Shaping a minibinder against a fungal C3H1-type domain-containing protein

The surface this binder covers is a patchwork of helices and loops, where aromatic and aliphatic side chains lie among polar groups and exposed backbone. It belongs to a C3H1-type domain-containing protein from leotiomyceta, and the binder is a helical chain of 87 residues. All structures and outcomes here are predictions from models, untested by experiment.

Target sequence: MSYNKRSGVCFQYIKSGTCRFGSSCKFTHDESTKDGSSKARSFPSEFLIISSLAAWESLLSLWYHIDDFFAEYPDFDHNSSAPIWEEFNRLCDDFEWDSDDYEMREARRRFKSAMVQQFNDLYGIDEEDLNSWQNLCHVLNIEPVPEGLKECRERVRQTHVNLVDLVETPRTRAPVKVFPNLKKLQDYTIKNEKFFPKEDAYAGGLLRFLLREIIHSYEG

Starting binder: SQEMRDLIVELFNILGNFVEYGGTEENAKIARRKSEEILRRLGGFMSEEDIERSRELANRAIETGFFSDLLEAMRYILEVARRVEAQ

The predicted pose of the binder on its target:
């Protein structure tokens, strides 16, 4: 049973094969990465054994799949501060892809998958994880953050937010825009072309819960 | 600036361990104290503005314990480090 799983991997488990929280850890423990010989030295350093800045940079790159997508196109000068669909359209223009090109359709598919994976990493994959829902409430400026799962879900359901904006918020560093009603959200989504995929093989349980049970207006 | 890189690694380990495993006010006090000492030492490499913003983000991650705040702090500090090393 997975408890409190966030997207991404547990750094301590990768490095040492153990984690203080065990099955309750918020990060993924992959048995193929376990090292039974690891020894902890001090309390703070025992849990994260990332020993170099380059290793941290590598792990944070895995935490932003959109950047990884654009990195596959080294001739494209990606602006990581720009809206991600605008950057995708710029990529298509730079490569002179038209709407019928196989390369464009395949790139678009991979780009949509990167958005889904990014959402999973930012907000978690377990729809039963209270901490993931509380973090989402926090990002949406829902205050106070509810102490129960049901209450978190209800407050999020009453909040009209664009999912592409949720993926972009680490870059903008501004509060996520909240709309007074579904119609305003839909108008914003269409006008700004901020469409989020409604189905994808990589969608975690939390995102699937949001798409099915809470966010009606989304069109993938 | 290997010293700067080593200090950032130590800071990230303190923040990550607290957010993942800390969760108590006693551990928060320890994390704040340790991170402040490291931030003070990073002042030899980073501008006063960059240090103040880094402190603000690190302290917010400690105060809330939420993953999104940890991620924001770490990405900001890495961006500062890249700028410093590009000079």
């Amino acid at each position: 049973m997975s408890y409190n799983k966030r997207s991404g991997v547990c750094f301590q488990y990768i490095k040492s094969g153990t984690c203080r929280f065990g099955s309750s850890c918020k990060f993924t423990h992959d048995e193929s990465t376990k090292d039974g010989s690891s020894k902890a030295r001090s309390f703070p350093s025992e849990f994260l054994i990332i020993s170099s800045l380059a290793a941290w940079e590598s792990l944070l790159s895995l935490w932003y799949h959109i950047d990884d997508f654009f990195a596959e196109y080294p001739d494209f000068d990606h602006n990581s501060s720009a809206p991600i669909w605008e950057e995708f359209n710029r990529l298509c223009d730079d490569f002179e892809w038209d709407s019928d090109d196989y390369e464009m359709r395949e790139a678009r598919r991979r780009f949509k998958s990167a958005m889904v994976q990014q959402f999973n990493d930012l907000y978690g994959i377990d729809e039963e994880d209270l901490n993931s829902w509380q973090n989402l409430c926090h990002v949406l400026n829902i205050e106070p953050v509810p102490e129960g799962l049901k209450e978190c879900r209800e407050r999020v359901r009453q909040t009209h937010v664009n999912l592409v904006d949720l993926v972009e918020t680490p870059r903008t560093r501004a509060p996520v825009k909240v709309f007074p009603n579904l119609k305003k959200l839909q108008d914003y989504t269409i006008k700004n072309e901020k469409f989020f995929p409604k189905e994808d093989a990589y969608a975690g349980g939390l995102l699937r819960f949001l798409l099915r049970e809470i966010i009606h207006s989304y069109e993938g | 600036s290997q010293e700067m890189r080593d200090l950032i690694v130590e800071l990230f380990n303190i923040l990550g361990n607290f957010v993942e495993y800390g969760g108590t006010e006693e551990n928060a006090k320890i994390a704040r104290r340790k991170s402040e000492e490291i931030l003070r030492r990073l002042g030899g490499f980073m501008s006063e503005e960059d240090i103040e913003r880094s402190r603000e983000l690190a302290n917010r991650a400690i105060e809330t314990g939420f993953f999104s705040d940890l991620l924001e702090a770490m990405r900001y500090i890495l961006e500062v480090a890249r700028r410093v090393e590009a000079q």

The binder initially meets the target through helices 1 and 4 and the loop before helix 4. Each round mutates the best design so far, the incumbent, and is judged against it. Mutations are always in the binder.

Round 1 changes Asn13 to Val and Tyr21 to Ile, and the predicted verdict is affinity-reducing. In helix 1, Asn13 hydrogen-bonds to the backbone of target Ile50, while Tyr21 lies against the target's Cys19, Arg20 and Phe47. Valine cannot make that bond and isoleucine lacks the broad ring, but the variant has no reliable placement to show which matters.

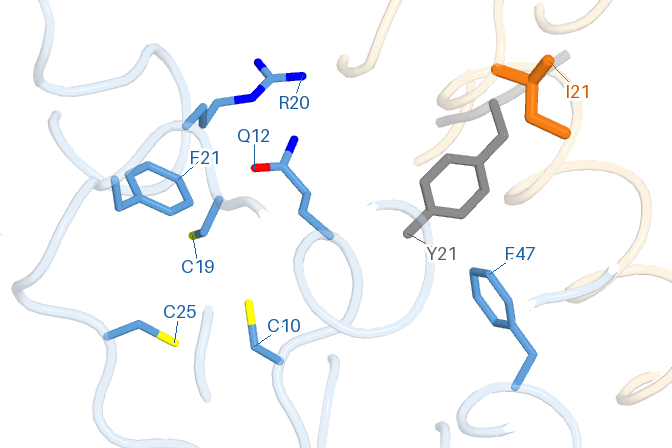
Tyr21 to Ile near target Cys19, Arg20 and Phe47, with the old side chain gray, the new one orange and target residues blue. Each close-up shows one of several predicted models, with close polar atoms joined by dashes; the text counts only contacts that most of the models share.

Should Asp69 go to Lys and Tyr76 to Arg, as in round 2, recognition is expected to deteriorate. In helix 4, Asp69 hydrogen-bonds to target His138 and Tyr76 grazes target Arg173. The variant cannot be docked with confidence; perhaps added positive charge is unwelcome beside these partners.

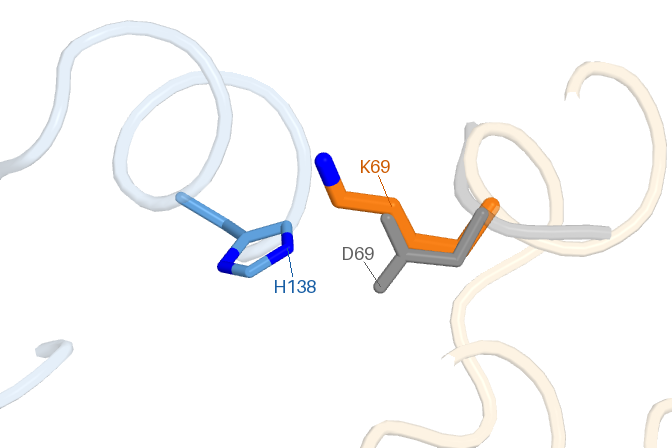
Asp69 to Lys beside target His138, with the variant laid onto the earlier pose.

Round 3 swaps Val9 to Ala and Gly16 to Phe, and the design ends up a far stronger predicted binder. Val9 lay against target Ser51, Ser52, Leu53 and Trp56; Ala9 keeps Ser52 and hydrogen-bonds through its backbone to Trp56. Where glycine only brushed target Leu48, Phe16 packs against Leu48, Trp56 and Trp63. The binder shifts, plausibly because trimming one side chain lets helix 1 settle while the new ring fills a hydrophobic space. Both mutations are carried forward.

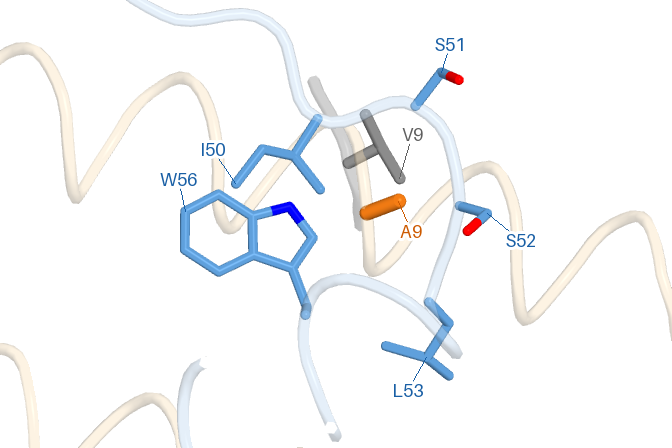
Val9 to Ala beside target Ser52, Leu53 and Trp56.

Round 4, Glu20 to Met with Phe67 to Thr, is computed to be strongly affinity-reducing. Glu20 in helix 1 gives up its salt bridge to target Arg20. Phe67 in helix 4 rested on that arginine and target Trp63, whereas threonine merely skims other residues. Losing both a charge pair and aromatic packing probably explains the drop.

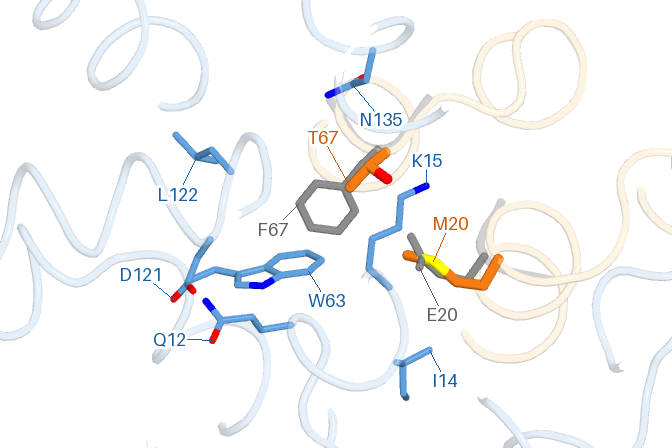
Phe67 to Thr and Glu20 to Met, with target Ile14, Lys15, Trp63 and Asn135.

If Phe67 goes to Trp and Leu71 to Met, in round 5, modelled recognition declines. Trp67 keeps the old partners and adds target Phe21, while Met71 trades target Tyr64 for Leu60. However, the binder's Phe16 loses target Trp63, suggesting that the new side chains disturb the neighboring fit.

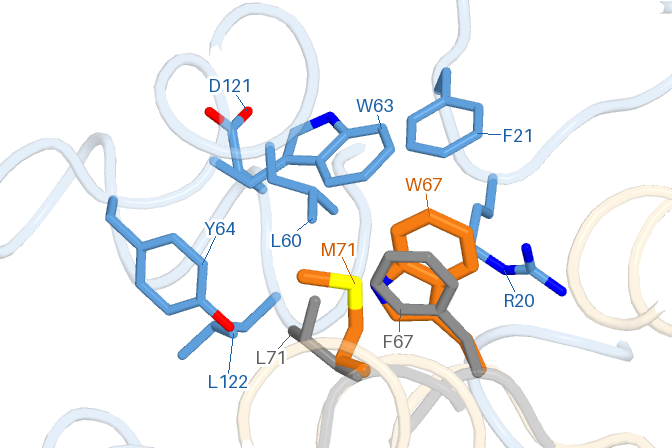
Phe67 to Trp and Leu71 to Met around target Phe21, Leu60, Trp63 and Tyr64.

Round 6 brings Gly23 to Lys, Arg60 to Tyr and Ser68 to Thr, and yields a stronger predicted binder. Thr68 retains serine's hydrogen bonds to target Asn135 and, with its extra methyl group, also packs against Tyr123, Asn135 and Val139. Tyr60 in helix 3 reaches target His138, where arginine had no lasting contact; Lys23, in a loop, just grazes target Asn131. The added packing seems to outweigh the loss of Glu20's salt bridge, and all three join the incumbent.

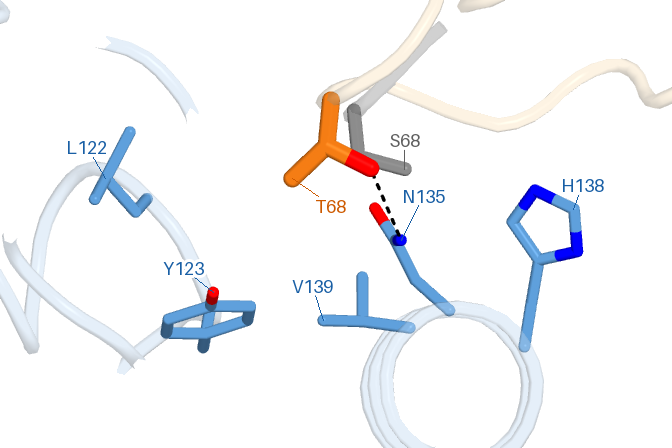
Ser68 to Thr among target Tyr123, Asn135 and Val139.

For round 7, Ile14 to Val and Glu20 to Arg, the forecast is sharply affinity-reducing. Arg20 hydrogen-bonds to the backbone of target Ile14, Lys15 and Ser16, improving on glutamate's glancing contacts. But the shorter Val14 nearly lets go of target Phe43, and the binder's Asn17 loses target Pro44. A loosened hold on that loop may be the cost.

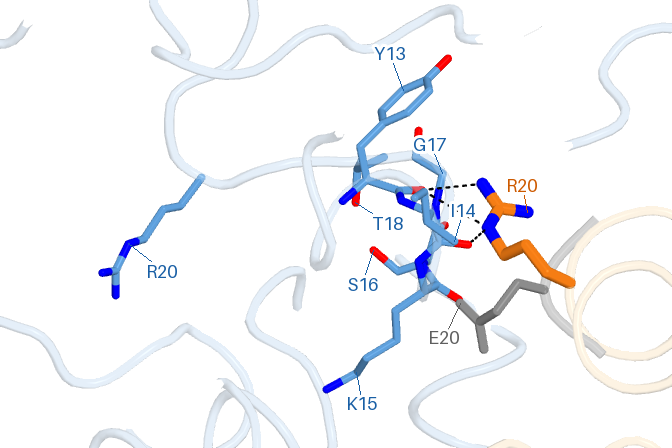
Glu20 to Arg near target Ile14, Lys15 and Ser16.

Should Arg5 and Phe18 both become Ile, as in round 8, recognition is predicted to continue about unaltered. Position 5 exchanges packing on target Leu53 and a salt bridge to Glu57 for contact with Ser52, and position 18 releases target Phe43. New hydrogen bonds from the binder's Gln2 and Asn13 to target backbone may compensate. The incumbent stays.

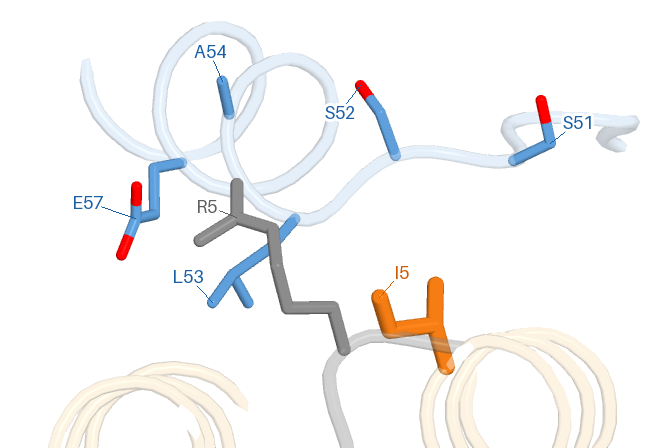
Arg5 to Ile beside target Ser52, Leu53 and Glu57.

Swap Glu20 to Arg and Glu72 to Ala, in round 9, and the modelled binder ends up stronger. Arg20 again donates hydrogen bonds to the backbone of target Ile14 and Lys15. In helix 4, Glu72 hardly reached target Arg173, whereas compact Ala72 nestles against Pro170; the binder's Leu57 also gains Arg173. Both mutations are kept. Since Arg20 also appears in round 7, the contrast points to its companions: Val14 as a liability, Ala72 as an asset, or both.

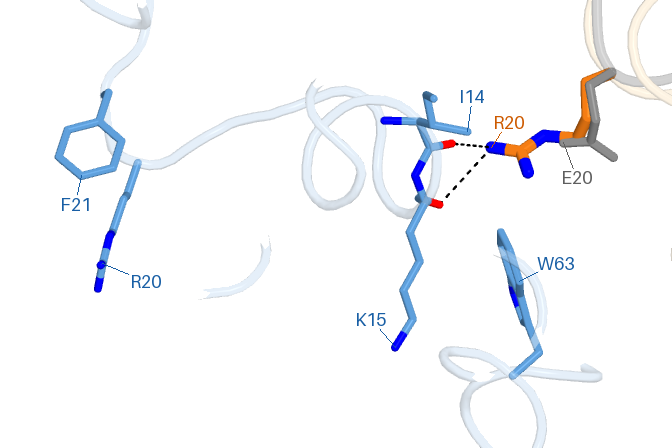
Glu20 to Arg with target Ile14, Lys15 and Arg20.

Round 10, Asn13 to Gln and Met74 to Lys, is predicted to be severely affinity-reducing. No dependable pose emerges. The longer glutamine may misplace the amide that bonds to target Ile50, and lysine would put a charge where Met74, in helix 4, packs against the hydrophobic target residues Trp56 and Leu60.

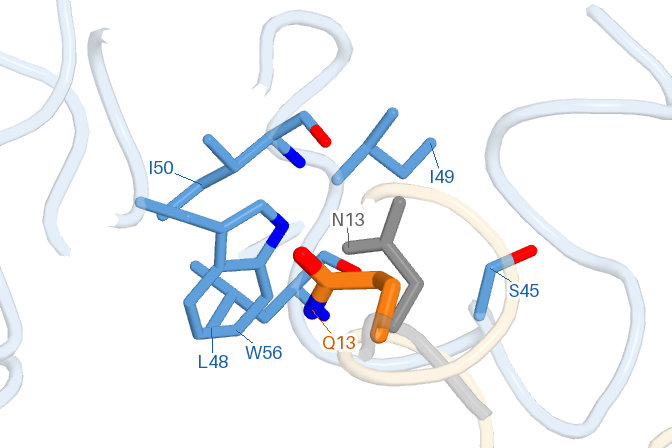
Asn13 to Gln near target Ile50 and Trp56, with the variant laid onto the earlier pose.

Should round 11 take Ala72 to Glu and Arg82 to Ile, expected recognition deteriorates greatly. Glu72 forms a salt bridge with target Arg173 but forfeits Pro170, and the binder's Leu57 loses Arg173. Farther along helix 4, Ile82 cannot replace arginine's salt bridge to target Glu57. One charge pair is apparently no substitute for another and its surrounding packing.

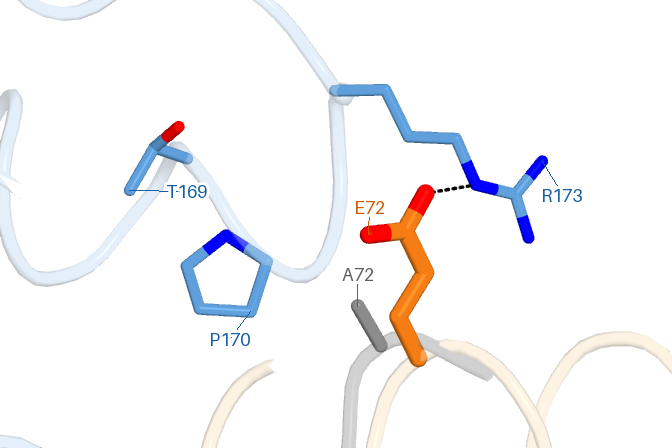
Ala72 to Glu beside target Pro170 and Arg173.

Round 12 swaps Arg5 to Asn, Asn27 to Arg and Leu57 to Tyr, leaving a weaker predicted binder. Positions 5 and 57 keep their target partners, Leu53 and Arg173. Arg27, however, loses asparagine's contact with target Phe43, as do the binder's Phe18 and Ile30, and its Lys34 leaves Pro44. Helix 2 seems to lift away from this loop.

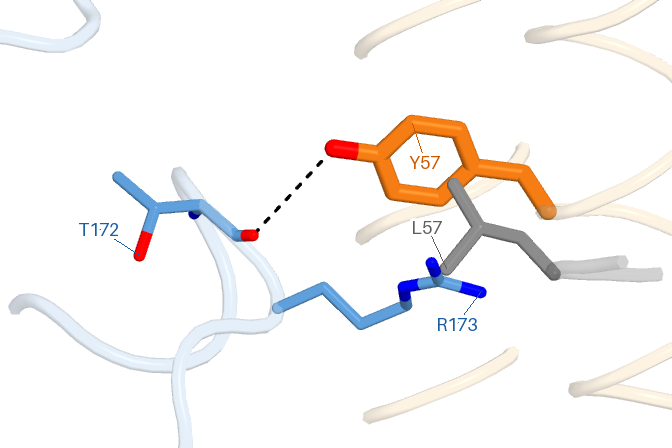
Leu57 to Tyr beside target Thr172 and Arg173.

The model marks round 13, Phe12 to Trp and Leu78 to Phe, as heavily affinity-reducing. Phe12 in helix 1 leaves target Leu53 and Trp56, its replacement meeting Phe11, Leu59 and Leu62. Position 78 in helix 4 moves from target Leu53 and Glu57 to Trp56, Leu59, Leu60 and Trp63. The binder shifts and Ala9 loses its hydrogen bond, suggesting too much bulk for the original fit.

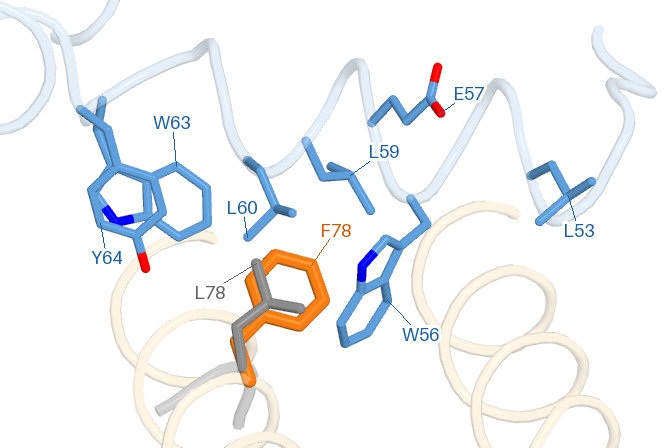
Leu78 to Phe among target Leu53, Trp56, Leu60 and Trp63.

If round 14 converts Phe66 to Asn, Leu78 to Val and Glu79 to Asp, predicted recognition falls steeply. The loop residue Phe66 covered target Gln134, Asn135 and His138; asparagine only skims Arg110. Val78 loses target Leu53, and Asp79 meets Ile125 instead of pairing with Arg173. The binder moves and helix 3 leaves target His138, probably because the smaller side chains no longer reach their supports.

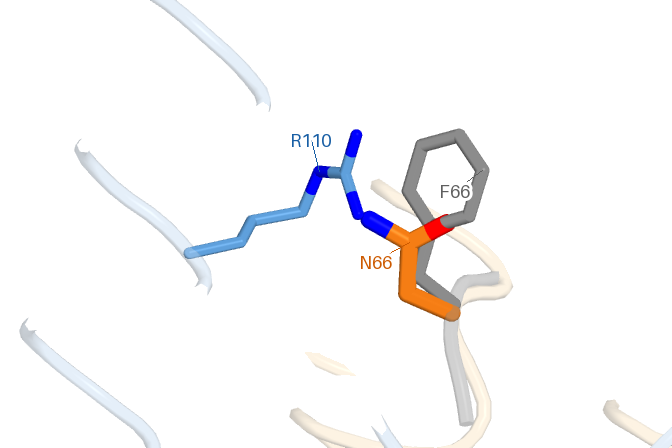
Phe66 to Asn near target Arg110, with the old binder laid onto the new pose.

Swap Phe16 to Leu, Gly22 to Trp and Arg75 to Lys, in round 15, and the computed binder ends up much weaker. Leu16 loses target Trp63. Lys75 in helix 4 keeps target Tyr64 and the salt bridge to Asp67, but not Pro170 or the hydrogen bond to the Ser80 backbone, which likely need arginine's broad tip. Trp22, in a loop, gains target Pro44, evidently too little in return.

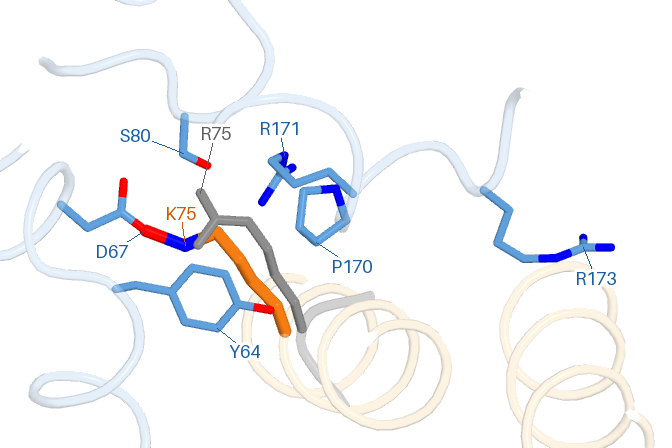
Arg75 to Lys among target Tyr64, Asp67, Ser80 and Pro170.

Round 16, Ala9 to Ser with Phe16 to Leu, is modelled as strongly affinity-reducing. Serine hydrogen-bonds to target Trp56 and the Ile50 backbone, but Leu16 retains only Trp56, losing Ile14, Leu48 and Trp63. The polar gains do not appear to repay the lost hydrophobic packing.

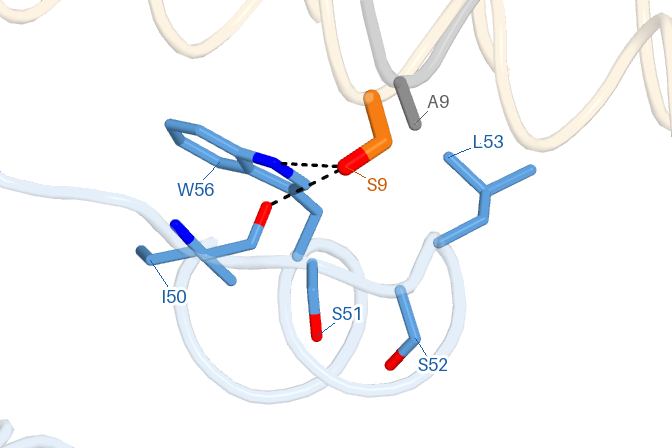
Ala9 to Ser near target Ile50 and Trp56.

Should Arg20 go to Ile and Lys23 to Gln, as in round 17, recognition is expected to worsen. Isoleucine has no side-chain donor for the backbone of target Ile14 and Lys15, and the binder's Phe16 also loses target Ile14. Gln23 makes backbone hydrogen bonds with target Tyr3 and Asn4, which seemingly cannot make up the difference.

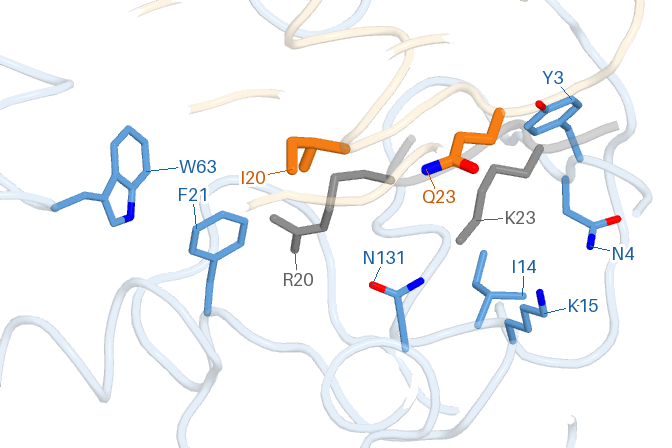
Arg20 to Ile and Lys23 to Gln, with target Tyr3, Asn4, Ile14 and Lys15.

Round 18 swaps Ala9 to Val and Phe16 to Met, giving a far weaker predicted binder. Val9 regains its original contacts but loses the hydrogen bond to target Trp56. Flexible Met16 holds target Trp56 and Trp63 yet misses Ile14 and Leu48. As with both Leu16 variants, the binder's Phe12 loses target Leu53, hinting that the ring at 16 helps seat helix 1.

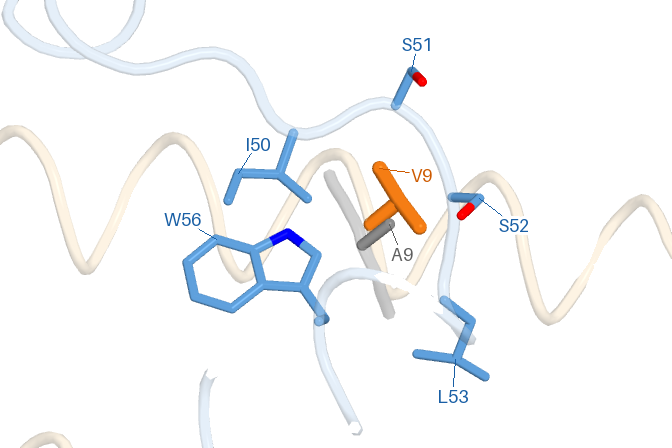
Ala9 to Val beside target Ser51, Ser52, Leu53 and Trp56.

The best design overall comes from round 9 and is predicted to bind far better than the start. It carries Ala9, Phe16, Arg20, Lys23, Tyr60, Thr68 and Ala72.

Final binder: SQEMRDLIAELFNILFNFVRYGKTEENAKIARRKSEEILRRLGGFMSEEDIERSRELANYAIETGFFTDLLAAMRYILEVARRVEAQ

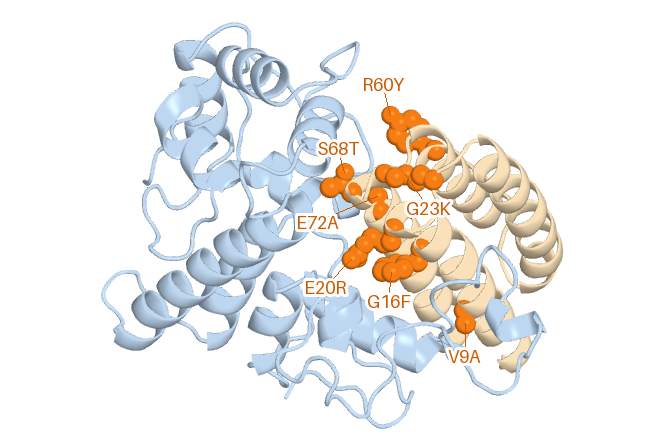
The final complex, with the target pale blue, the binder pale orange and side chains that differ from the start as orange spheres.

Because mutations came in groups, individual preferences remain inferences. The predictions favor a closely fitted hydrophobic center over the target's Leu48, Leu53, Trp56, Leu60 and Trp63: small alanine at binder position 9, phenylalanine at 12, 16 and 67, leucine at 71 and 78, and methionine at 74. Around it, they favor Asn13, Asn17 and Arg20 bonding to target backbone, with Ile14 and helix 2 resting on the target's Phe43 and Pro44. The target's Asn135 and His138 suit aromatic rings at binder positions 60 and 66, threonine at 68 and aspartate at 69. Its Pro170 suits alanine at 72, and its Asp67, Arg173 and Glu57 pair with the binder's Arg75, Glu79 and Arg82, respectively. The models argue against charge in the hydrophobic center, enlarging side chains that already fit, shrinking the aromatic anchors, and gaining a polar contact at the expense of established packing.